Biochemist: The target is a copper chaperone, with this sequence: MMETVLEVKGMTCGHCKSAVEVAAKEVAGVSEAAADIEQGIATITHDESVNIEDVKQSIEDQGYDVK

The starting antibody Fv is: VH: QVQLVQSGAEVKKPGASVKVSCKGSGYNDKYDDAHWVRQAPGQRLEWIGEIDLNDGQTKYNQKFKGRVTLTVDISASTAYMELSSLRSEDTAVYYCARDKFREFFTIWGQGTLVTVSS VL: DVVMTQSPLSLPVTPGEPASISCRSSQSLQLRRGKNLLNWYLQKPGQSPQLLIYGASNRASGVPDRFSGSGSGTDFTLKISRVEAEDVGVYYCMQHMEFPHTFGQGTKVEIK

Here is the predicted structure of the unmutated complex.
Amino acid sequence: MMETVLEVKGMTCGHCKSAVEVAAKEVAGVSEAAADIEQGIATITHDESVNIEDVKQSIEDQGYDVK
Amino acid sequence: QVQLVQSGAEVKKPGASVKVSCKGSGYNDKYDDAHWVRQAPGQRLEWIGEIDLNDGQTKYNQKFKGRVTLTVDISASTAYMELSSLRSEDTAVYYCARDKFREFFTIWGQGTLVTVSS
Amino acid sequence: DVVMTQSPLSLPVTPGEPASISCRSSQSLQLRRGKNLLNWYLQKPGQSPQLLIYGASNRASGVPDRFSGSGSGTDFTLKISRVEAEDVGVYYCMQHMEFPHTFGQGTKVEIK
């Protein structure tokens, strides 16, 4: 299991936090996603098979900007 | 009907603390943050901070760092704001507000006047 | 902090006529997919604020369709197509793109 930290812009409320976490977990191979509104990051726990660009795309599809 | 009911007006001396409560009723949406906003006489609205009503995570406006504490009693659907080391410029009406799903600051309490004077 | 600037600060209106309020932010409130993290609130005399518009252009539940929001990025407008007596109060824009969330100065709408 690996952890990847993504910077997420626009995630400034509790509903936004939940939307980001759910979107990340929809990608196969992601086991956990934890968004931190204060730091503006999402920490993604995933297996080695995950293409992190797929996770970024899933979050961006919800309307947030990911670096 | 969803309502937020705040505790009553307070008169405090400089250096004291105040704790304002905000009780929700008629509300059943799980995705709630409680926000605190104040309005000094003749001034714009000013965001103080927020607390997640489900897990207690907080975010504070840096302006109030070290003086404000937000807490929640989840079982009572009540949020609290404590402001310490009060100054005369802290005289304001303090509002709580809650997000409804997809709508930010949708429901507001009636306001609590806190007066800080010698 | 993101600075929110409203104009005008005072807006006397005749009932039945349109009103327009401008809000400008010191930095973009728009995400790449087009979301604008900008809300409008009305504070009627003696009352708490109430949400009118979220996401720059979406009316909150129960808000009459004479209220409309537009704009993107740094420039936003609230319009009232036909002002009614119950529309008097102070209108605020607010951004939630960055912490702390910040409000404009307010625009006082009153009947002349």

Structural biologist: Every structure here is predicted, and each effect on binding comes from a computed score rather than an experiment.

Biochemist: Numbering each chain sequentially, the first trial has heavy K to N at position 100, heavy F to Y at position 101 and light H to Y at position 96. What happens?

Structural biologist: The prediction is essentially level, so the starting design remains the current lead. Heavy Y101 trades packing against target H15 for a backbone hydrogen bond, while heavy position 100 still only grazes that residue. Light Y96 keeps its backbone bond to target T12 but loses the side-chain one. These changes may offset each other.

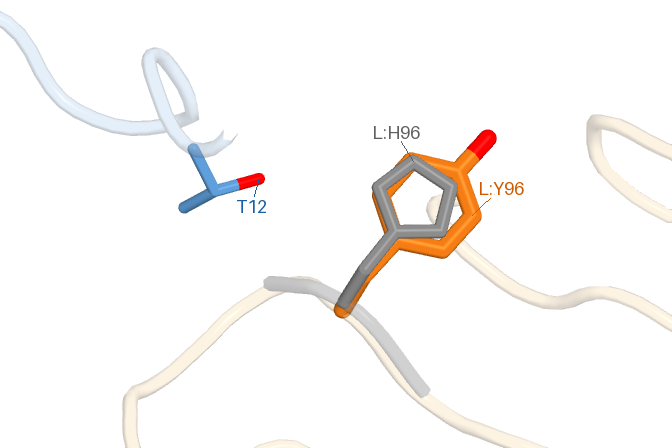
Light H to Y at position 96 beside target T12, with the old side chain gray, the new orange and target residues blue. The close-ups each come from a single predicted structure, whose polar contacts are dashed; only those that persist from model to model count as bonds in the text.

Biochemist: What about heavy D to G at position 32 with light L to G at position 37?

Structural biologist: That is inferior by the score, and no reliable pose emerges. Light L37 rests against target G10 in the current lead, while heavy D32 brushes target H15. Glycine removes both side chains and may loosen the loops.

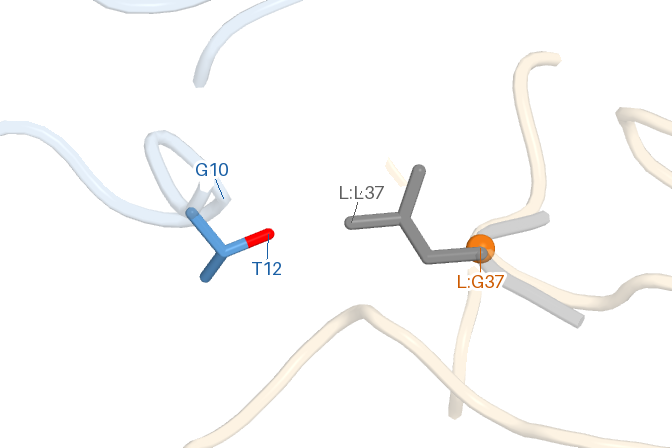
Light L to G at position 37, with target G10 and T12.

Biochemist: And heavy D to N at position 52 with light M to L at position 97?

Structural biologist: This pair comes out ahead and becomes the current lead. Light L97, in CDR-L3, meets target K9 as methionine does. Heavy position 52 shifts its marginal contact from target K17 to G14, and light H96 loses its side-chain bond to target T12. The contacts don't explain the gain.

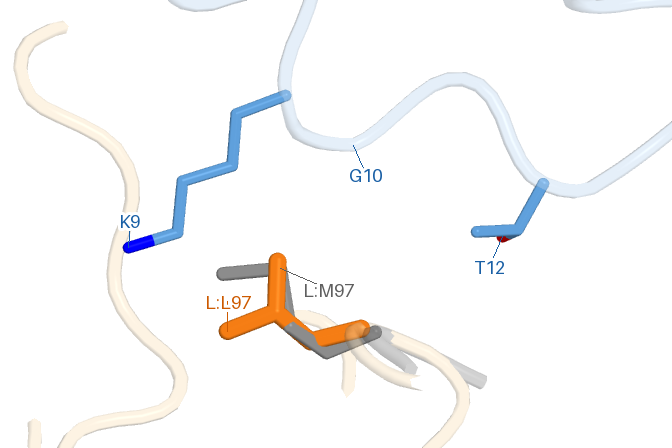
Light M to L at position 97, with target K9, G10 and T12.

Biochemist: Suppose heavy R to F at position 102 joins light R to Y at position 32 and H to Y at position 96?

Structural biologist: The predicted effect is strongly negative, with no dependable pose. Heavy R102 hydrogen-bonds to target Q62 and Y64, and light R32 forms salt bridges with target E60 and D65. Uncharged rings probably cannot reproduce that network, though no replacement is isolated.

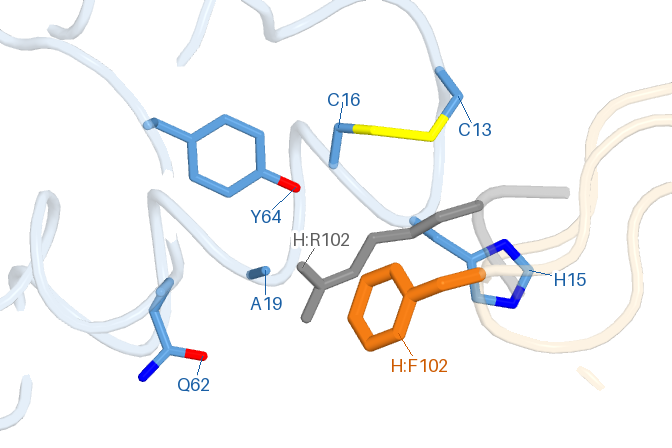
Heavy R to F at position 102, with target H15, Q62 and Y64.

Biochemist: How does the heavy chain take T to Y at position 58 and D to R at position 99?

Structural biologist: The variant falls far behind in the prediction and cannot be placed confidently. The original residues only skim target E38 and C13, respectively, so added bulk or the reversed charge seems likelier to matter than lost contacts.

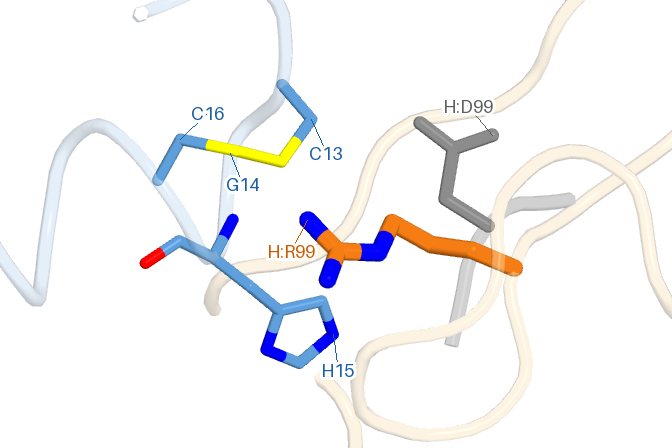
Heavy D to R at position 99, overlaid on the earlier pose near target C13 through C16.

Biochemist: What of light R to K at position 32 and L to F at position 37?

Structural biologist: They are superior by the score, and both carry forward. Light K32 retains the salt bridge to target E60 and the backbone bond to D65, but not the bridge to D65. Light F37 still covers target G10, where a flat ring may suit the exposed backbone. Elsewhere, light L31 gains packing with target Y64, and light E98 pairs with target K9.

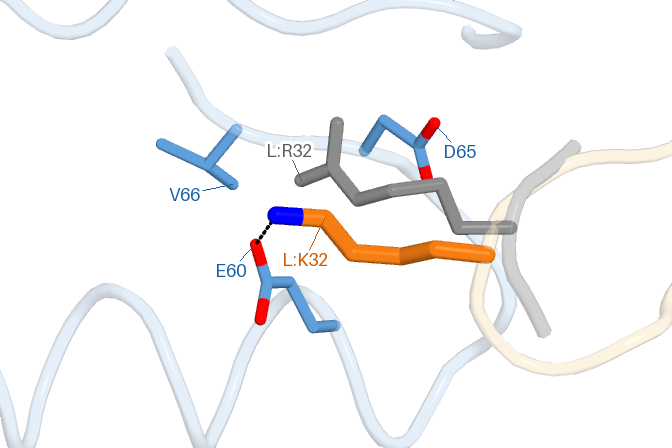
Light R to K at position 32, with target E60, D65 and V66.

Biochemist: And light L to R at position 31 with K to N at position 32?

Structural biologist: The predicted effect is large and negative, and the pose is uncertain. Light L31 nestles against target K9, Y64 and D65, so arginine would bring positive charge near a lysine. Asparagine, meanwhile, cannot keep the salt bridge to target E60.

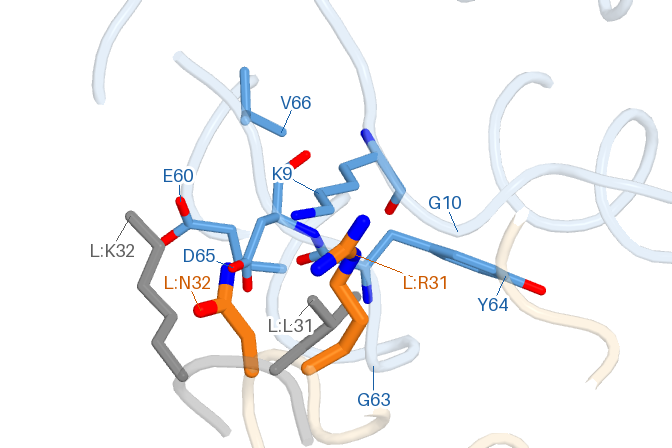
Light L to R at position 31 and K to N at position 32, overlaid on the earlier pose near target K9, E60 and D65.

Biochemist: How about heavy D to E at position 32 with light H to Y at position 101?

Structural biologist: It comes out behind. Light Y101 adds hydrogen bonds to target T12, but heavy E32 loses the aspartate's bond to target H15, and heavy F104 exchanges contact with target T12 for C16. New hydrogen bonds may not repay the rearrangement around them.

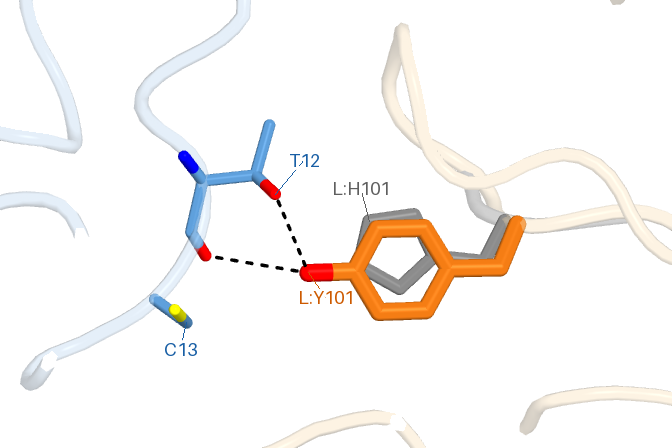
Light H to Y at position 101, with target T12 and C13.

Biochemist: What follows from light F to H at position 37 and F to T at position 99?

Structural biologist: The result is far inferior by the score, without a trustworthy pose. Light F37 covers target G10, and light F99 lies against target T12 and I37. Smaller, more polar residues probably weaken both patches.

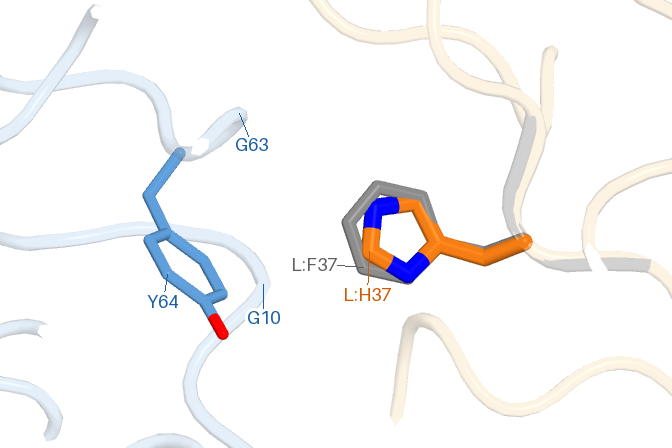
Light F to H at position 37, overlaid on the earlier pose near target G10, G63 and Y64.

Biochemist: And heavy F to I at position 104 with light L to F at position 97?

Structural biologist: This also lands far behind, with its placement unresolved. Isoleucine may not replace the ring of heavy F104 against target T12 and C13, while phenylalanine may crowd the spot beside target K9 that accepts leucine or methionine.

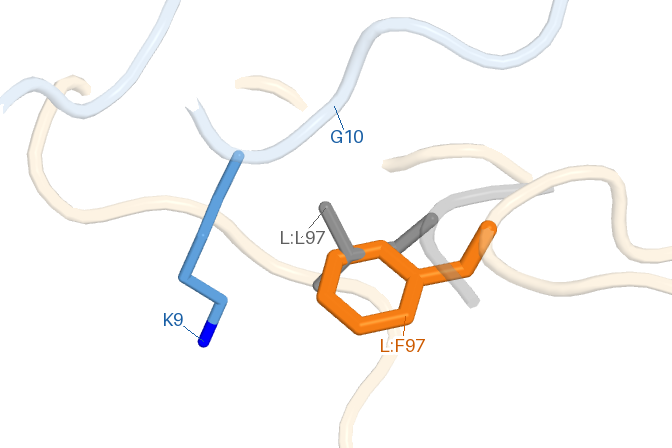
Light L to F at position 97, with target K9 and G10.

Biochemist: In CDR-H3, what about heavy F to G at position 101 and R to E at position 102?

Structural biologist: The predicted effect is positive, making this the current lead. Despite its reversed charge, heavy E102 keeps the packing against target H15 and C16 and the hydrogen bond to Y64. The discarded ring has little contact by this stage. Heavy Y31 and D32 each lose a contact with target H15, so the gain has no obvious structural explanation.

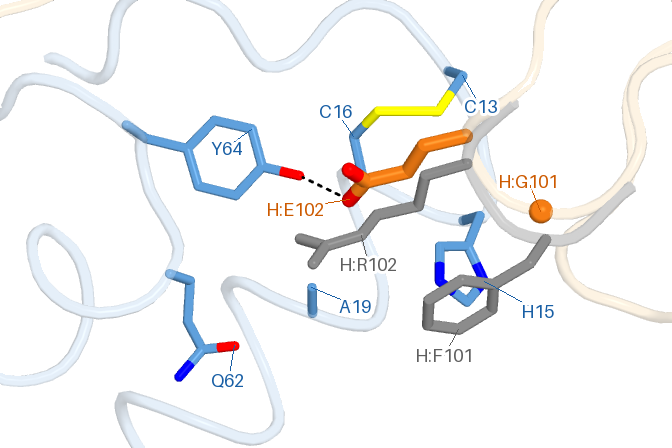
Heavy F to G at position 101 and R to E at position 102, with target H15, C16 and Y64.

Biochemist: How do light L to K at position 31 and K to L at position 32 fare?

Structural biologist: They come out far behind, and no convincing pose appears. Swapping these neighbours preserves net charge but would put lysine near target K9 and leucine near target E60. Where the charge sits seems to matter.

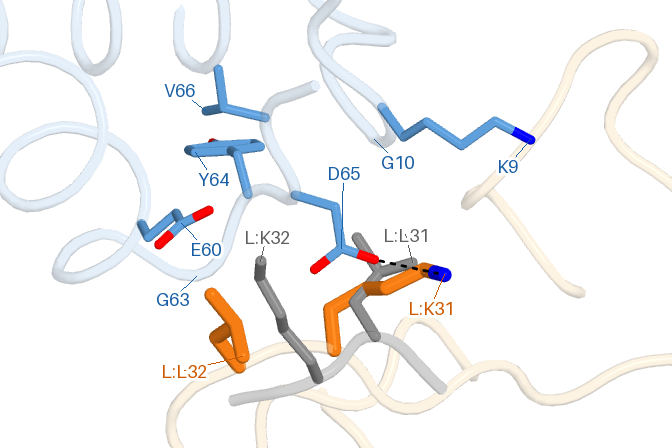
Light L to K at position 31 and K to L at position 32, with target K9, E60 and D65.

Biochemist: And heavy Y to H at position 31 with light L to N at position 31?

Structural biologist: By the score, that is greatly inferior. Heavy H31 still touches target S18 but loses the backbone bond to target H15. Light N31 bonds to the backbone of target G63 while giving up packing against K9 and Y64, and light R33 loses its hold on target E60. The new polar contact seems a poor substitute for leucine's fit.

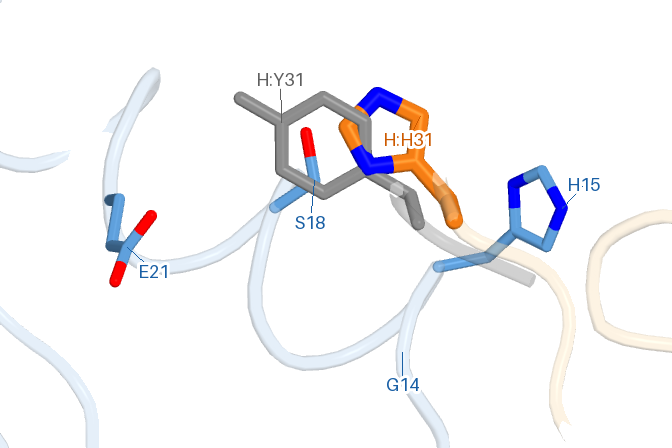
Heavy Y to H at position 31, with target G14, H15 and S18.

Biochemist: What does heavy E to T at position 50 do alongside light F to H at position 99?

Structural biologist: Their predicted effect is negative. Heavy T50 loses the glutamate's faint contacts, and light H99 keeps target T12 but no longer reaches I37. That nonpolar side chain probably prefers phenylalanine, consistent with the earlier trial of light T99.

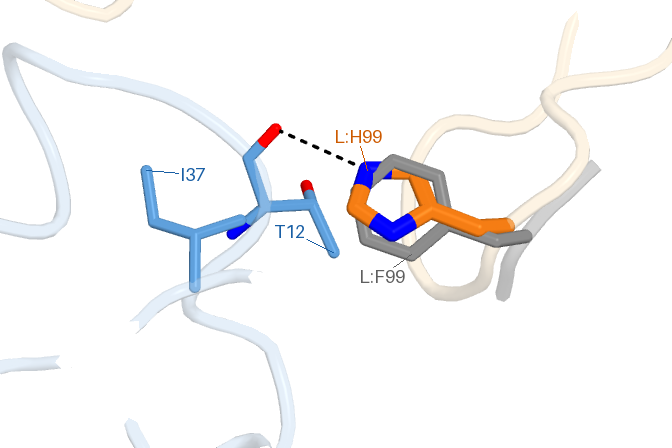
Light F to H at position 99, with target T12 and I37.

Biochemist: And heavy G to N at position 101 with light F to L at position 37?

Structural biologist: The prediction puts this far behind. Heavy N101 gains a backbone bond to target H15, and light L37 still meets target G10. However, light L31 shifts from target Y64 to G10, and light R33 and E98 lose salt bridges to target E60 and K9. The ring may help position its neighbours.

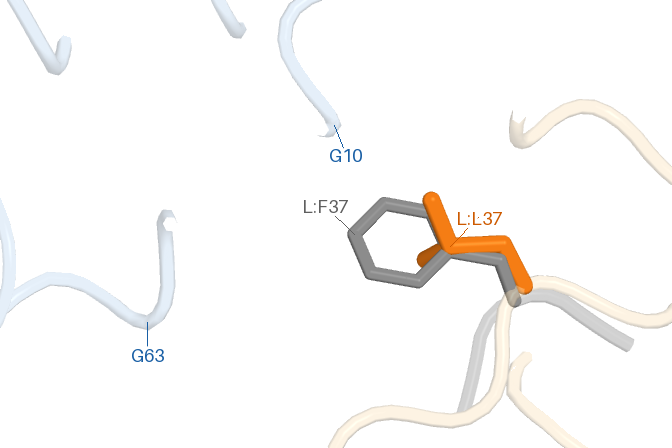
Light F to L at position 37, with target G10 and G63.

Biochemist: What about heavy Y to P at position 31, E to Q at position 50 and K to A at position 59?

Structural biologist: Together they are superior by the score and become the current lead. Heavy Q50 bonds to the backbone of target T12, perhaps because an amide can donate a hydrogen bond. Heavy A59 keeps contact with target E38, and heavy Q57 gains bonds to target K17 and D36. These apparently outweigh heavy P31 giving up the tyrosine's packing and backbone bond around target H15, and light R33 losing its bridge to target E60.

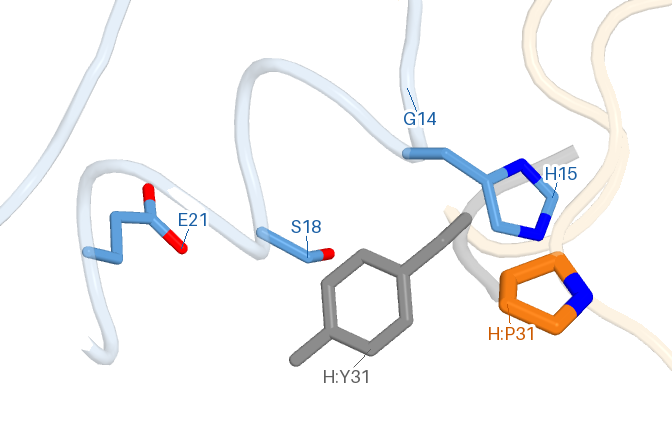
Heavy Y to P at position 31, with target G14, H15 and S18.

Biochemist: And heavy D to Y at position 32 and A to V at position 59, with light R to Y at position 33?

Structural biologist: The score is about unchanged, so none carries forward. Heavy position 32 has no stable contact either way, and heavy V59 adds packing against target I37. Light Y33 trades a salt bridge with target D61 for a hydrogen bond to E60, while heavy Q57 loses its bond to target K17. Gains and losses plausibly cancel.

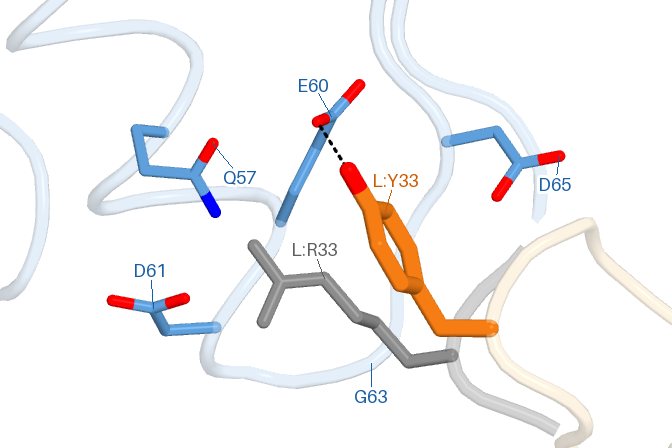
Light R to Y at position 33, with target E60, D61 and G63.

Biochemist: What happens with heavy P to Y at position 31 and Q to E at position 50, plus light F to L at position 37?

Structural biologist: These reversions come out behind. Heavy E50 lacks the bond to target T12, and heavy Y31 merely grazes target H15. As in the previous return to light L37, light L31 slips from target Y64 to G10. Light R33 and K35 also lose packing against target E60 and G63.

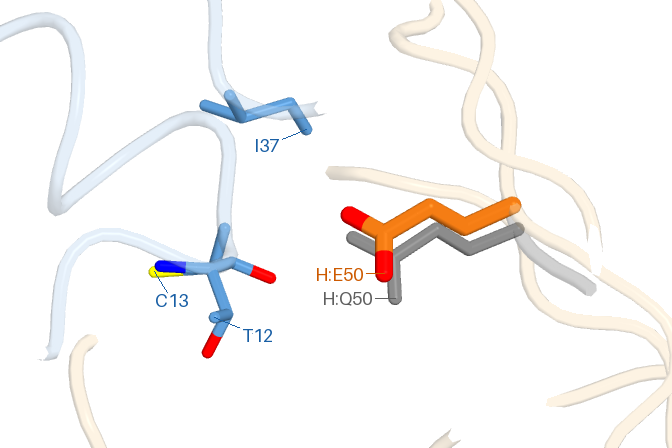
Heavy Q to E at position 50, with target T12, C13 and I37.

Biochemist: Which design is best overall?

Structural biologist: The one carrying heavy P31, Q50, N52, A59, G101 and E102 with light K32, F37 and L97. It is far ahead of the start in the prediction, with a confidently modelled interface.

Its sequence is: VH: QVQLVQSGAEVKKPGASVKVSCKGSGYNDKPDDAHWVRQAPGQRLEWIGQINLNDGQTAYNQKFKGRVTLTVDISASTAYMELSSLRSEDTAVYYCARDKGEEFFTIWGQGTLVTVSS VL: DVVMTQSPLSLPVTPGEPASISCRSSQSLQLKRGKNFLNWYLQKPGQSPQLLIYGASNRASGVPDRFSGSGSGTDFTLKISRVEAEDVGVYYCMQHLEFPHTFGQGTKVEIK

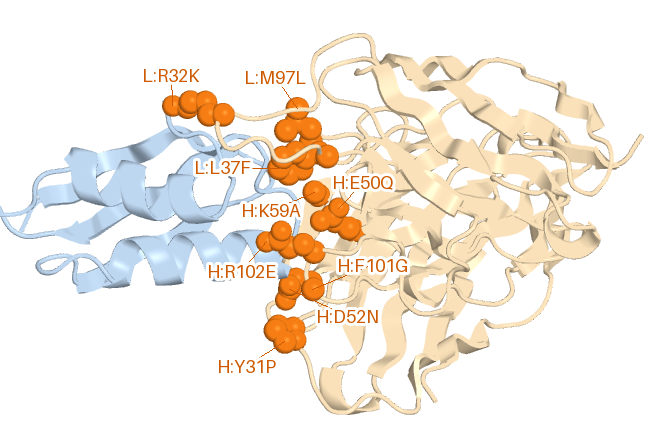
The final complex, with the target pale blue, the binder pale orange and side chains that differ from the start as orange spheres.

Biochemist: So what does this target want from a binder?

Structural biologist: The replacements come in groups, so individual preferences are inferences. In CDR-L1, the predictions favor leucine at light position 31 against target K9, Y64 and D65, a positive residue at light 32 near target E60, and phenylalanine at light 37 over target G10. Around target T12, C13 and I37, they favor the nonpolar rings of light F99 and heavy F104, with an amide at heavy 50 to bond to the backbone. Heavy 102 appears to need a long polar side chain that reaches target Y64, and either charge can serve.

The predictions disfavor combinations that make light 31 polar, remove the charge at light 32, shrink those phenylalanines, or put a ring at light 97. Extra hydrogen bonds do not reliably improve predicted binding when the surrounding packing is disturbed.